# A nanobody against integration host factor, mutation by mutation

An isoleucine at the end of a helix offers a greasy foothold, with an arginine one turn behind it and a glutamate in the loop just beyond. That is our site on today's target, integration host factor from Eggerthellaceae.

Here is the target: MSARKARAALKVRIKIGEVFVADAMAHPDAQDMRVKQFIMAFPGFGCARAEAVMRAAKIAETRRVRSLGTRQRSRLVEILAQG

And here is our starting binder, a nanobody: EVQLVESGGGLVQPGGSLRLSCAASGVNPSNSAMGWFRQAPGKGREFVATHIRRRGRDRTNYADSVKGRFTISRDNAGNSVYLQMNSLRAEDTAVYYCLFIQFSPSPYGSDYLYWGQGTQVTVSS

Folding the sequences together gives this model.
Amino acid sequence: MSARKARAALKVRIKIGEVFVADAMAHPDAQDMRVKQFIMAFPGFGCARAEAVMRAAKIAETRRVRSLGTRQRSRLVEILAQG
Amino acid sequence: EVQLVESGGGLVQPGGSLRLSCAASGVNPSNSAMGWFRQAPGKGREFVATHIRRRGRDRTNYADSVKGRFTISRDNAGNSVYLQMNSLRAEDTAVYYCLFIQFSPSPYGSDYLYWGQGTQVTVSS
């Protein structure tokens, strides 16, 4: 199952700081991730903080990365880059 | 065949220090990351620290919970990584796992992660 392994590897690369936020968000392996799961891959973003970020960016809980609008993407990049 | 061997774990009192080592064999250390994750009983694997070598540049990153107390370093050849752990606390008790990632020159290349078997660190009175 190449897709599952590829997604897991991307999450680790994000966690260790190897990938910039914008590049991670554009990465093919991120597109089908739930936005909450994507945010939680970043260091310092647990469940509670990820939920707060989604509320601040007005992103519905069920959204996937591929479905984010331009404004939502920009707000997420800004918020996550602080970490 | 990639092999990672951790060492340096043990029992230490709160406030004490410990140095972990991880040696990688069967790897190309240029354009690669080495680092440490840890897993406490009943919890998921948590990021600790990483050393990233890419295009001749080195970077380090730390989990917030260990910044200022832990220092990661890597030998010049890049085959070994070390974690100096100072001011240890009970919450640092965990199995510490070495990580190796070989970066692909292609954005769509293979992204295999390699994990060590782990070394136990116990911080207790």
């Amino acid at each position: 199952m190449s897709a599952r392994k590829a997604r897991a590897a991307l999450k680790v690369r994000i966690k260790i700081g190897e990938v910039f936020v914008a590049d991670a968000m554009a990465h093919p392996d991120a597109q089908d991730m739930r936005v909450k799961q994507f945010i939680m891959a970043f260091p310092g973003f647990g469940c509670a903080r990820a939920e707060a970020v989604m509320r601040a960016a007005k992103i519905a809980e069920t959204r996937r990365v591929r479905s984010l609008g331009t404004r939502q993407r920009s707000r997420l990049v800004e918020i996550l880059a602080q970490g | 065949e990639v092999q990672l061997v951790e060492s340096g774990g043990g029992l230490v009192q709160p406030g004490g220090s410990l140095r972990l080592s991880c040696a990688a064999s069967g790897v190309n250390p240029s354009n690669s990351a080495m680092g440490w994750f840890r897993q406490a009983p009943g919890k998921g694997r948590e990021f600790v620290a990483t050393h990233i070598r890419r295009r001749g540049r080195d970077r380090t990153n730390y989990a917030d919970s260990v910044k200022g107390r832990f220092t990661i370093s890597r030998d010049n050849a890049g085959n070994s990584v070390y974690l100096q752990m100072n001011s240890l606390r009970a919450e640092d008790t965990a199995v510490y796992y070495c990580l190796f990632i070989q970066f692909s020159p292609s954005p769509y290349g293979s992204d295999y992660l390699y994990w060590g078997q782990g070394t136990q660190v116990t911080v207790s009175s």

All the structures and binding effects we will discuss come from a prediction model, with no laboratory test behind them. Numbering is sequential along each chain and follows no antibody scheme.

At the outset, the binder's F37, F47, T50 and I52 surround that isoleucine, target I16. Binder R54 pairs with target E18, and binder D111 with target R13. A script chooses the mutations, and we compare each design with the best so far, the baseline.

## 1. R54Y, Y108T and D111N

We begin with R54Y in the binder's CDR2 loop, plus Y108T and D111N in CDR3. Together they are predicted to be severely damaging. The model cannot place the binder reliably, so we reason from the old contacts. Both salt bridges, to target E18 and R13, lose their charged partner, and the ring against target P28 goes too. Any of these could be responsible.

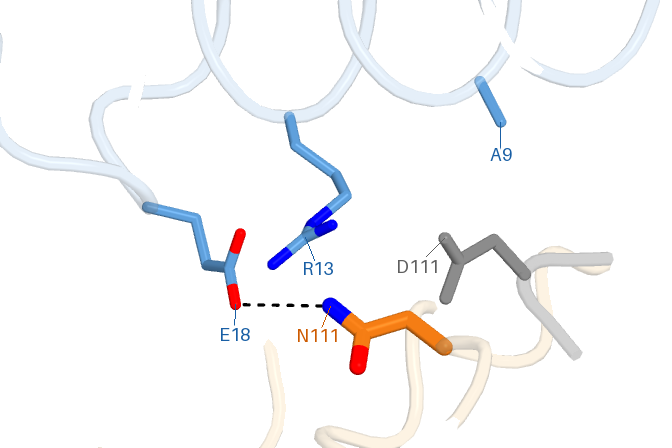
D111N near target A9, R13 and E18, with the old side chain gray, the new one orange and target residues blue. In every panel, a dashed line is a polar contact in that particular model; some don't hold up in repeat predictions, and the text doesn't count them.

## 2. T50L

T50L, in CDR2, is predicted to be neutral. Threonine rests against target I16, whereas the larger leucine only grazes it, and the binder shifts. Binder S110 gains a hydrogen bond to target D29, while binder R59 loses one to the backbone of target G17. The gains and losses may simply cancel. We keep threonine.

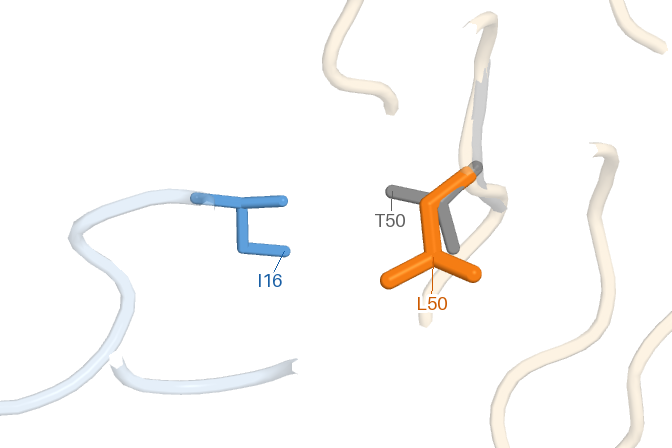
T50L beside target I16, with the old binder laid onto the new pose.

## 3. T50V and I101E

Now we pair T50V with I101E in CDR3, and the modelled interaction gets much weaker. No dependable complex emerges. Valine keeps threonine's shape but drops its hydroxyl. Glutamate brings a charge to a position that skims target V12 and I16, plausibly the costlier change, though we cannot separate them.

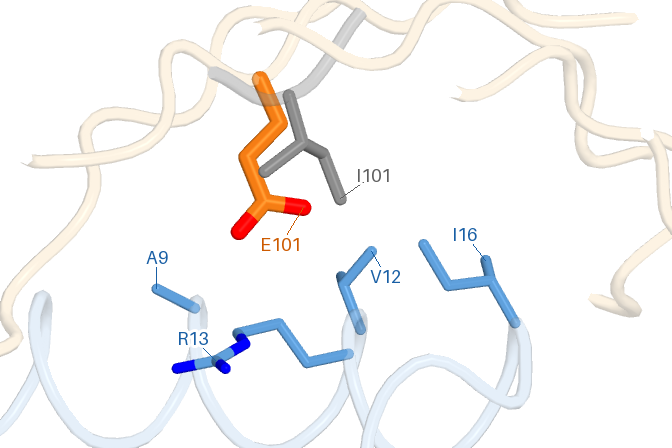
I101E with target A9, V12, R13 and I16.

## 4. F103L and Y108F

F103L and Y108F, both in CDR3, are predicted to be highly advantageous. Leucine retains the contact with target E18. At 108, tyrosine touched only P28, but phenylalanine also lies against target D23, A26 and H27, and its backbone hydrogen-bonds to H27. Losing the hydroxyl may let the ring settle closer, although leucine could contribute too. Both mutations enter the baseline.

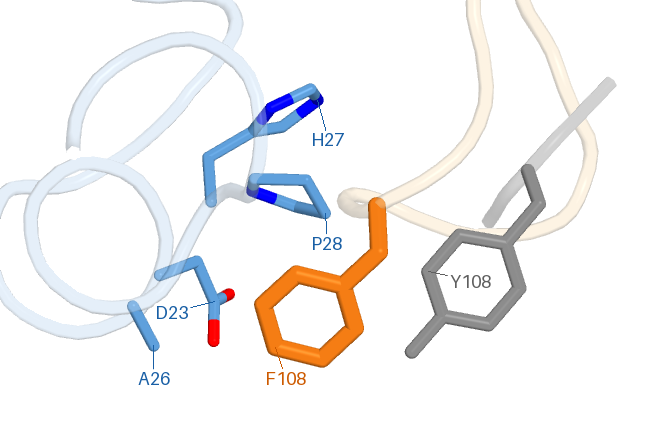
Y108F with target D23, A26, H27 and P28, the old binder laid onto the new pose.

## 5. T50N and I101P

With T50N and I101P, the prediction is strongly deleterious. Both original residues border target I16, and the model finds no convincing arrangement without them. Asparagine is a polar neighbor for an isoleucine, while proline removes a backbone hydrogen-bond donor and could distort the base of CDR3.

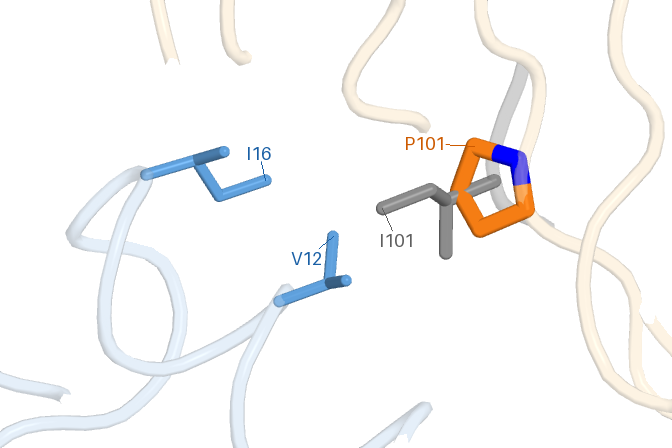
I101P near target V12 and I16, with the variant laid onto the earlier design's pose.

## 6. I52V and L113F

Next come I52V in CDR2 and L113F in CDR3, which are predicted to be very damaging. Yet valine keeps target E18 and adds I16, and phenylalanine still meets target A9 and V12. Elsewhere, binder R59 gains bonds, but binder F37 and F47 leave I16, and binder G109 loses its backbone bond to target H27. Perhaps the altered sizes unseat the binder.

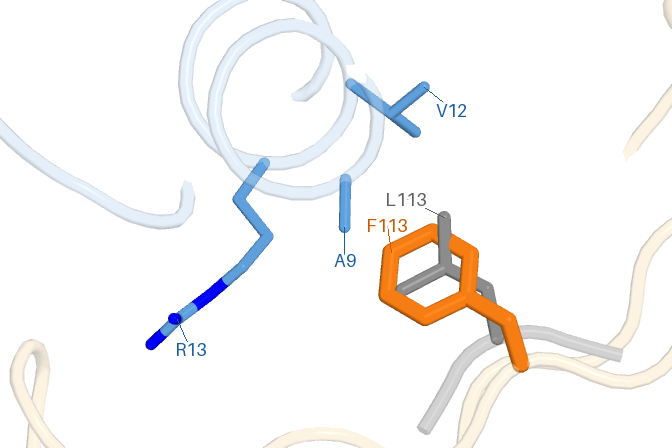
L113F against target A9, V12 and R13.

## 7. T50D and G109P

What about T50D with G109P? The modelled interaction weakens sharply, leaving no trustworthy structure. Aspartate would put a charge beside target I16. Binder G109, in CDR3, bonds through its backbone to target R13 and H27, and proline may be unable to adopt the shape that requires.

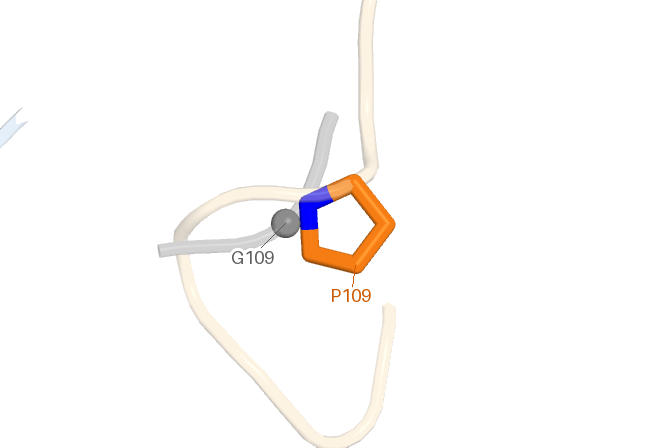
G109P, with no target residue close enough to be drawn.

## 8. R59A, L103K and S110E

R59A, L103K and S110E are together predicted to be highly deleterious. The binder's position becomes uncertain. Alanine cannot reproduce the reach of R59, in CDR2, to the target's G17 backbone and F20. Lysine and glutamate add charges near target E18 and D29 respectively, the latter a possible source of repulsion.

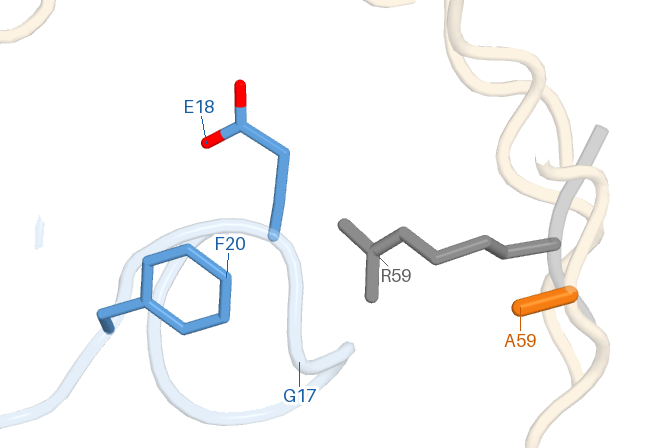
R59A with target G17, E18 and F20.

## 9. I101L

Here is a single mutation, I101L, and it is predicted to be beneficial. Isoleucine only brushed target I16, while leucine nestles against target A9, V12 and R13. Moving the branch one carbon outward apparently suits this helix face. Binder R59 also gains a salt bridge to target E18 and a bond to the I16 backbone, though some contacts elsewhere lapse. L101 joins the baseline.

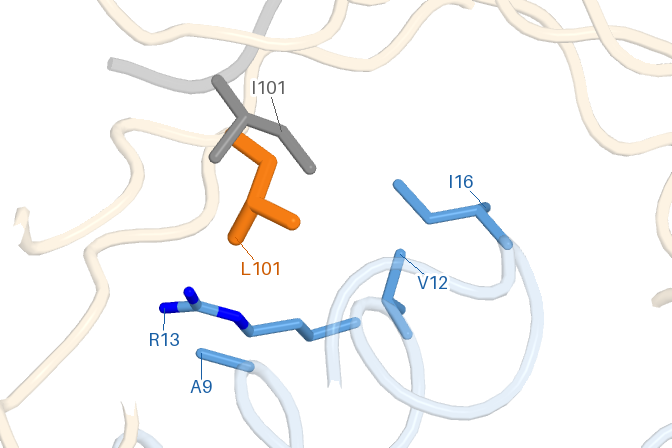
I101L alongside target A9, V12, R13 and I16.

## 10. I52S, L103F and F108E

Under I52S, L103F and F108E, the modelled interaction gets stronger. Serine stays against target E18 and adds a hydrogen bond that isoleucine's side chain could not make. Phenylalanine, like leucine, covers target R13 and E18. Glutamate trades target D23 and A26 for P28, and binder S110 now bonds to target D29.

Notice that a ring at 108 is evidently optional in this setting. We cannot divide the credit, and all three mutations carry forward.

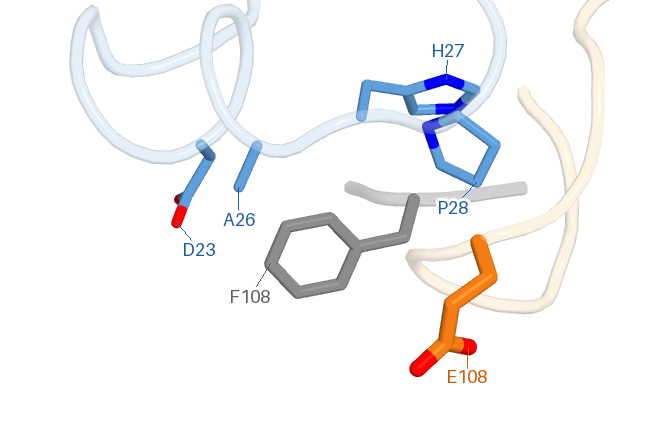
F108E with target D23, A26, H27 and P28.

## 11. R59H, F103N and G109Y

The combination of R59H, F103N and G109Y is predicted to be heavily damaging. Histidine loses arginine's bonds to target I16, G17 and E18, and tyrosine loses glycine's bond to H27. Asparagine hydrogen-bonds to target R13 but gives up the ring's broad contact. Binder R54 also parts from E18, so the grip on that loop seems to unravel.

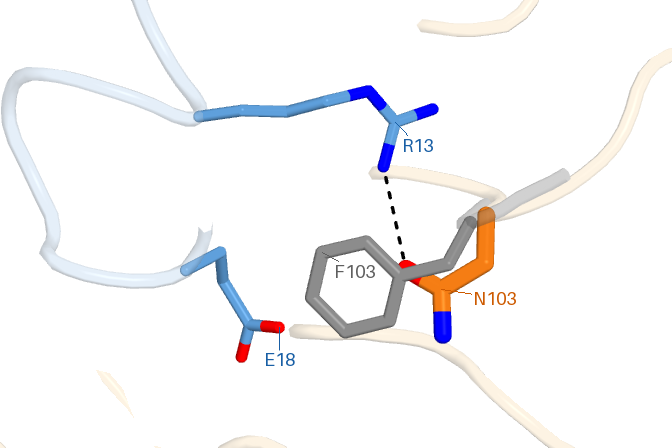
F103N near target R13 and E18.

## 12. S52N

On its own, S52N makes the modelled interaction far weaker. Asparagine touches and hydrogen-bonds to target E18, just as serine does. The visible loss is binder R59's bond to the backbone of target I16. The larger amide may crowd its neighbors, but the contacts hardly explain so large an effect.

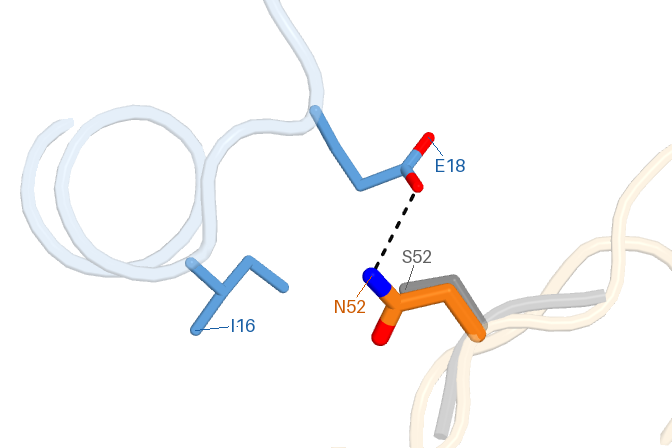
S52N beside target I16 and E18.

## 13. R54Y and S110D

For R54Y with S110D, we get a strongly deleterious prediction. Tyrosine relieves arginine's closeness to the positive target R13, but forfeits its bonds to E18 and finds no stable partner. Aspartate touches target A6, yet faces D29 with a like charge where serine offered a hydrogen bond. Both changes look electrostatically costly.

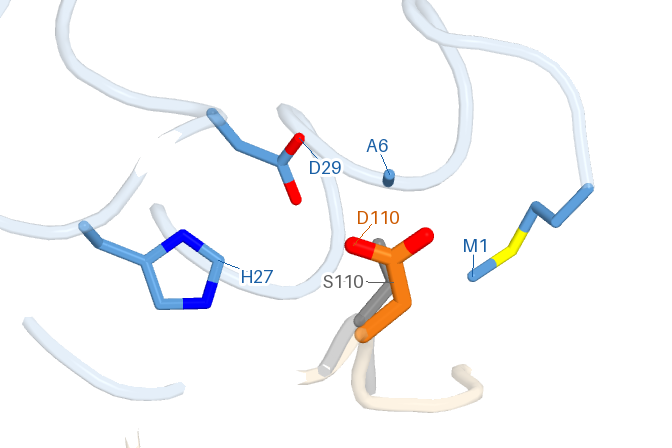
S110D among target M1, A6, H27 and D29.

## 14. F103L, E108F and D111S

F103L, E108F and D111S are predicted to be very damaging as a set. Leucine keeps target E18 but leaves R13, and phenylalanine exchanges P28 for D23, A26 and H27. Serine reduces the R13 salt bridge to a hydrogen bond, and binder S52 lets go of E18. Since L103 and F108 served an earlier baseline, suspicion falls on D111S, though their surroundings have changed too.

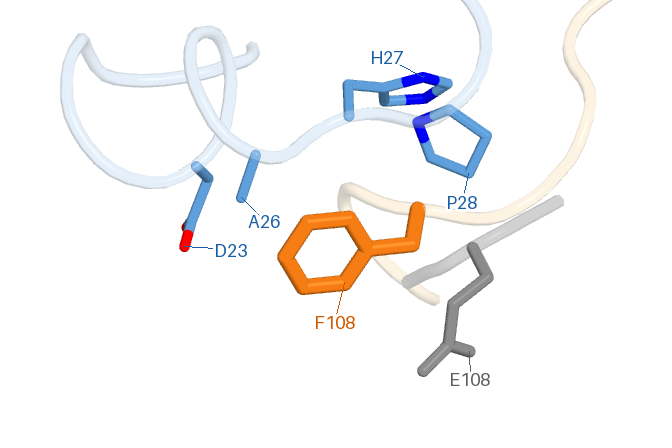
E108F with target D23, A26, H27 and P28.

## 15. E108Y and L113F

When we introduce E108Y and L113F, the modelled interaction gets substantially weaker. Tyrosine adds target A26 and H27 to P28, so touching more residues is no guarantee. Phenylalanine moves from target A9 and V12 to A8 and A9, while binder L101 loses A9. A ring at 113 may be too bulky for this helix face, as design 6 also suggests, but neither design isolates it.

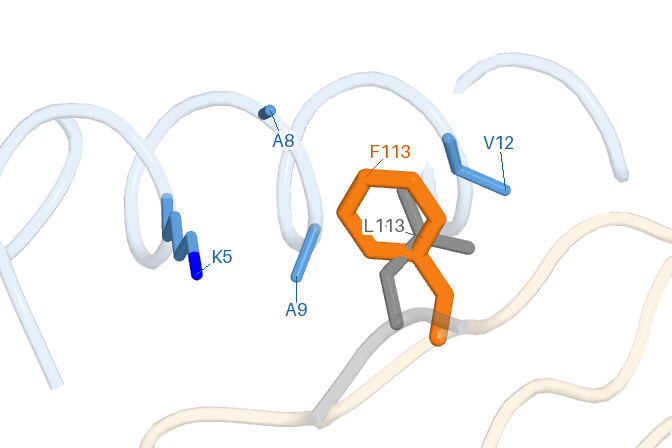
L113F near target K5, A8, A9 and V12.

## 16. R59I, L101I and S104Y

Take R59I, L101I and S104Y, a trio predicted to be severely deleterious. The model settles on no credible pose. Isoleucine at 59 cannot make arginine's polar bonds, and at 101 it undoes the gain of design 9. Tyrosine adds bulk in CDR3 where serine scarcely met target R13.

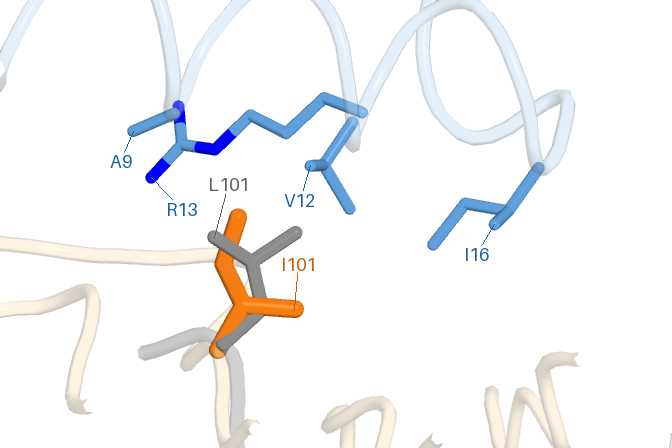
L101I with target A9, V12, R13 and I16.

## 17. F103K, S110R and L113V

Predicted binding falls steeply with F103K, S110R and L113V. This is despite new salt bridges, from lysine to target E18 and from arginine to target D29, and despite valine retaining A9 and V12. However, the ring against target R13 is gone, and binder R54 loses its own bridge to E18. Lysine may merely compete for a glutamate that is already engaged.

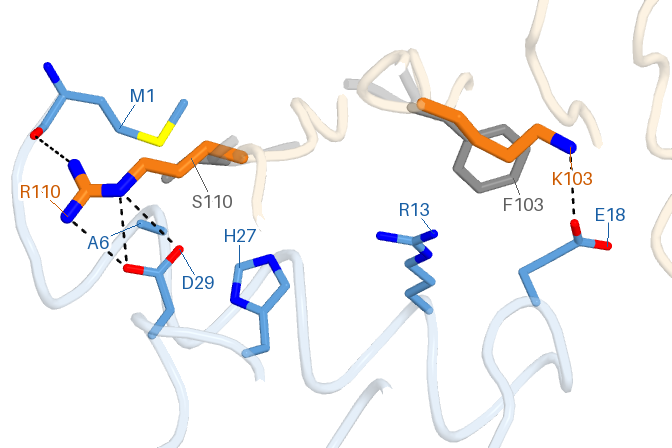
S110R and F103K with target M1, A6, R13, E18, H27 and D29.

## 18. R59S, G109Q and D111F

R59S, G109Q and D111F are predicted to do major damage. None of the new residues holds a lasting contact with the target. The old ones anchored its I16–E18 stretch, H27 and R13 respectively, and binder S52 now loses E18 too. A new contact between binder W115 and target V12 seems little compensation.

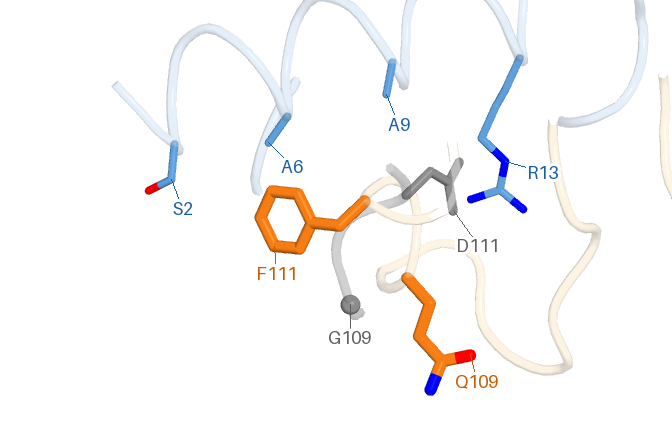
D111F and G109Q with target S2, A6, A9 and R13.

## 19. A33Y and D111R

With A33Y in CDR1 and D111R in CDR3, the modelled interaction is again much weaker. We have no reliable structure to inspect. Tyrosine may crowd target I16, which alanine only just reached, and arginine would face target R13 with a like charge in place of a salt bridge.

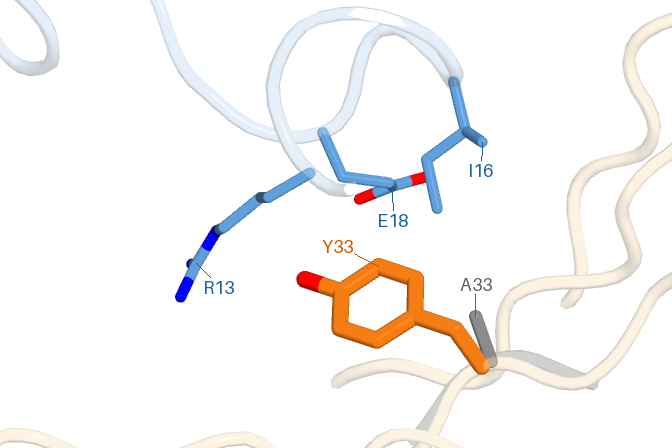
A33Y near target R13, I16 and E18, with the variant laid onto the earlier design's pose.

## What this target asks of a binder

Our best is design 10, which differs from the start by I52S, I101L and Y108E. Its interface is modelled with confidence, and it is predicted to bind far better than the starting nanobody.

Here is its sequence: EVQLVESGGGLVQPGGSLRLSCAASGVNPSNSAMGWFRQAPGKGREFVATHSRRRGRDRTNYADSVKGRFTISRDNAGNSVYLQMNSLRAEDTAVYYCLFLQFSPSPEGSDYLYWGQGTQVTVSS

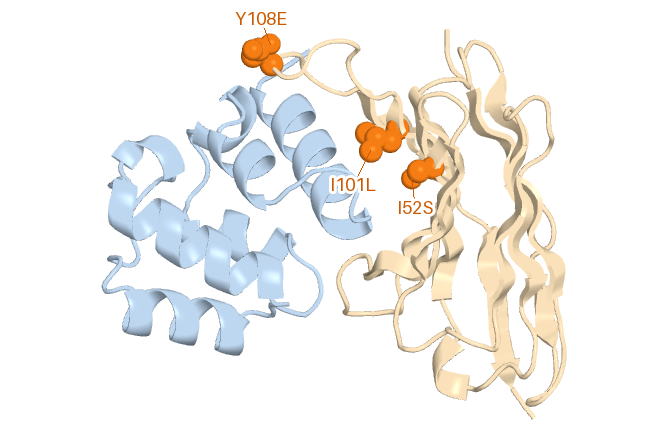
The whole final complex, with the target pale blue, the binder pale orange and side chains that differ from the start as orange spheres.

So what do the predictions favor? Along the target's A9–I16 helix, they favor snug, uncharged side chains: binder F37, F47 and T50, with leucines at 101 and 113. Around target E18 and the backbone just before it, they favor a polar network of binder S52, R54, R59 and N61. For target R13, they favor binder D111 as a charge partner, with a hydrophobic residue at 103 alongside. At the target's H27–D29 stretch, they favor binder G109 and S110, while 108 can be phenylalanine or glutamate, depending on context.

The predictions argue against asparagine at 52, and less directly, since these mutations came in groups, against charges beside I16, prolines at 101 or 109, a ring at 113, and replacing R54, R59 or D111. Above all, they favor preserving the existing network, since extra contacts or salt bridges often come at a predicted cost elsewhere.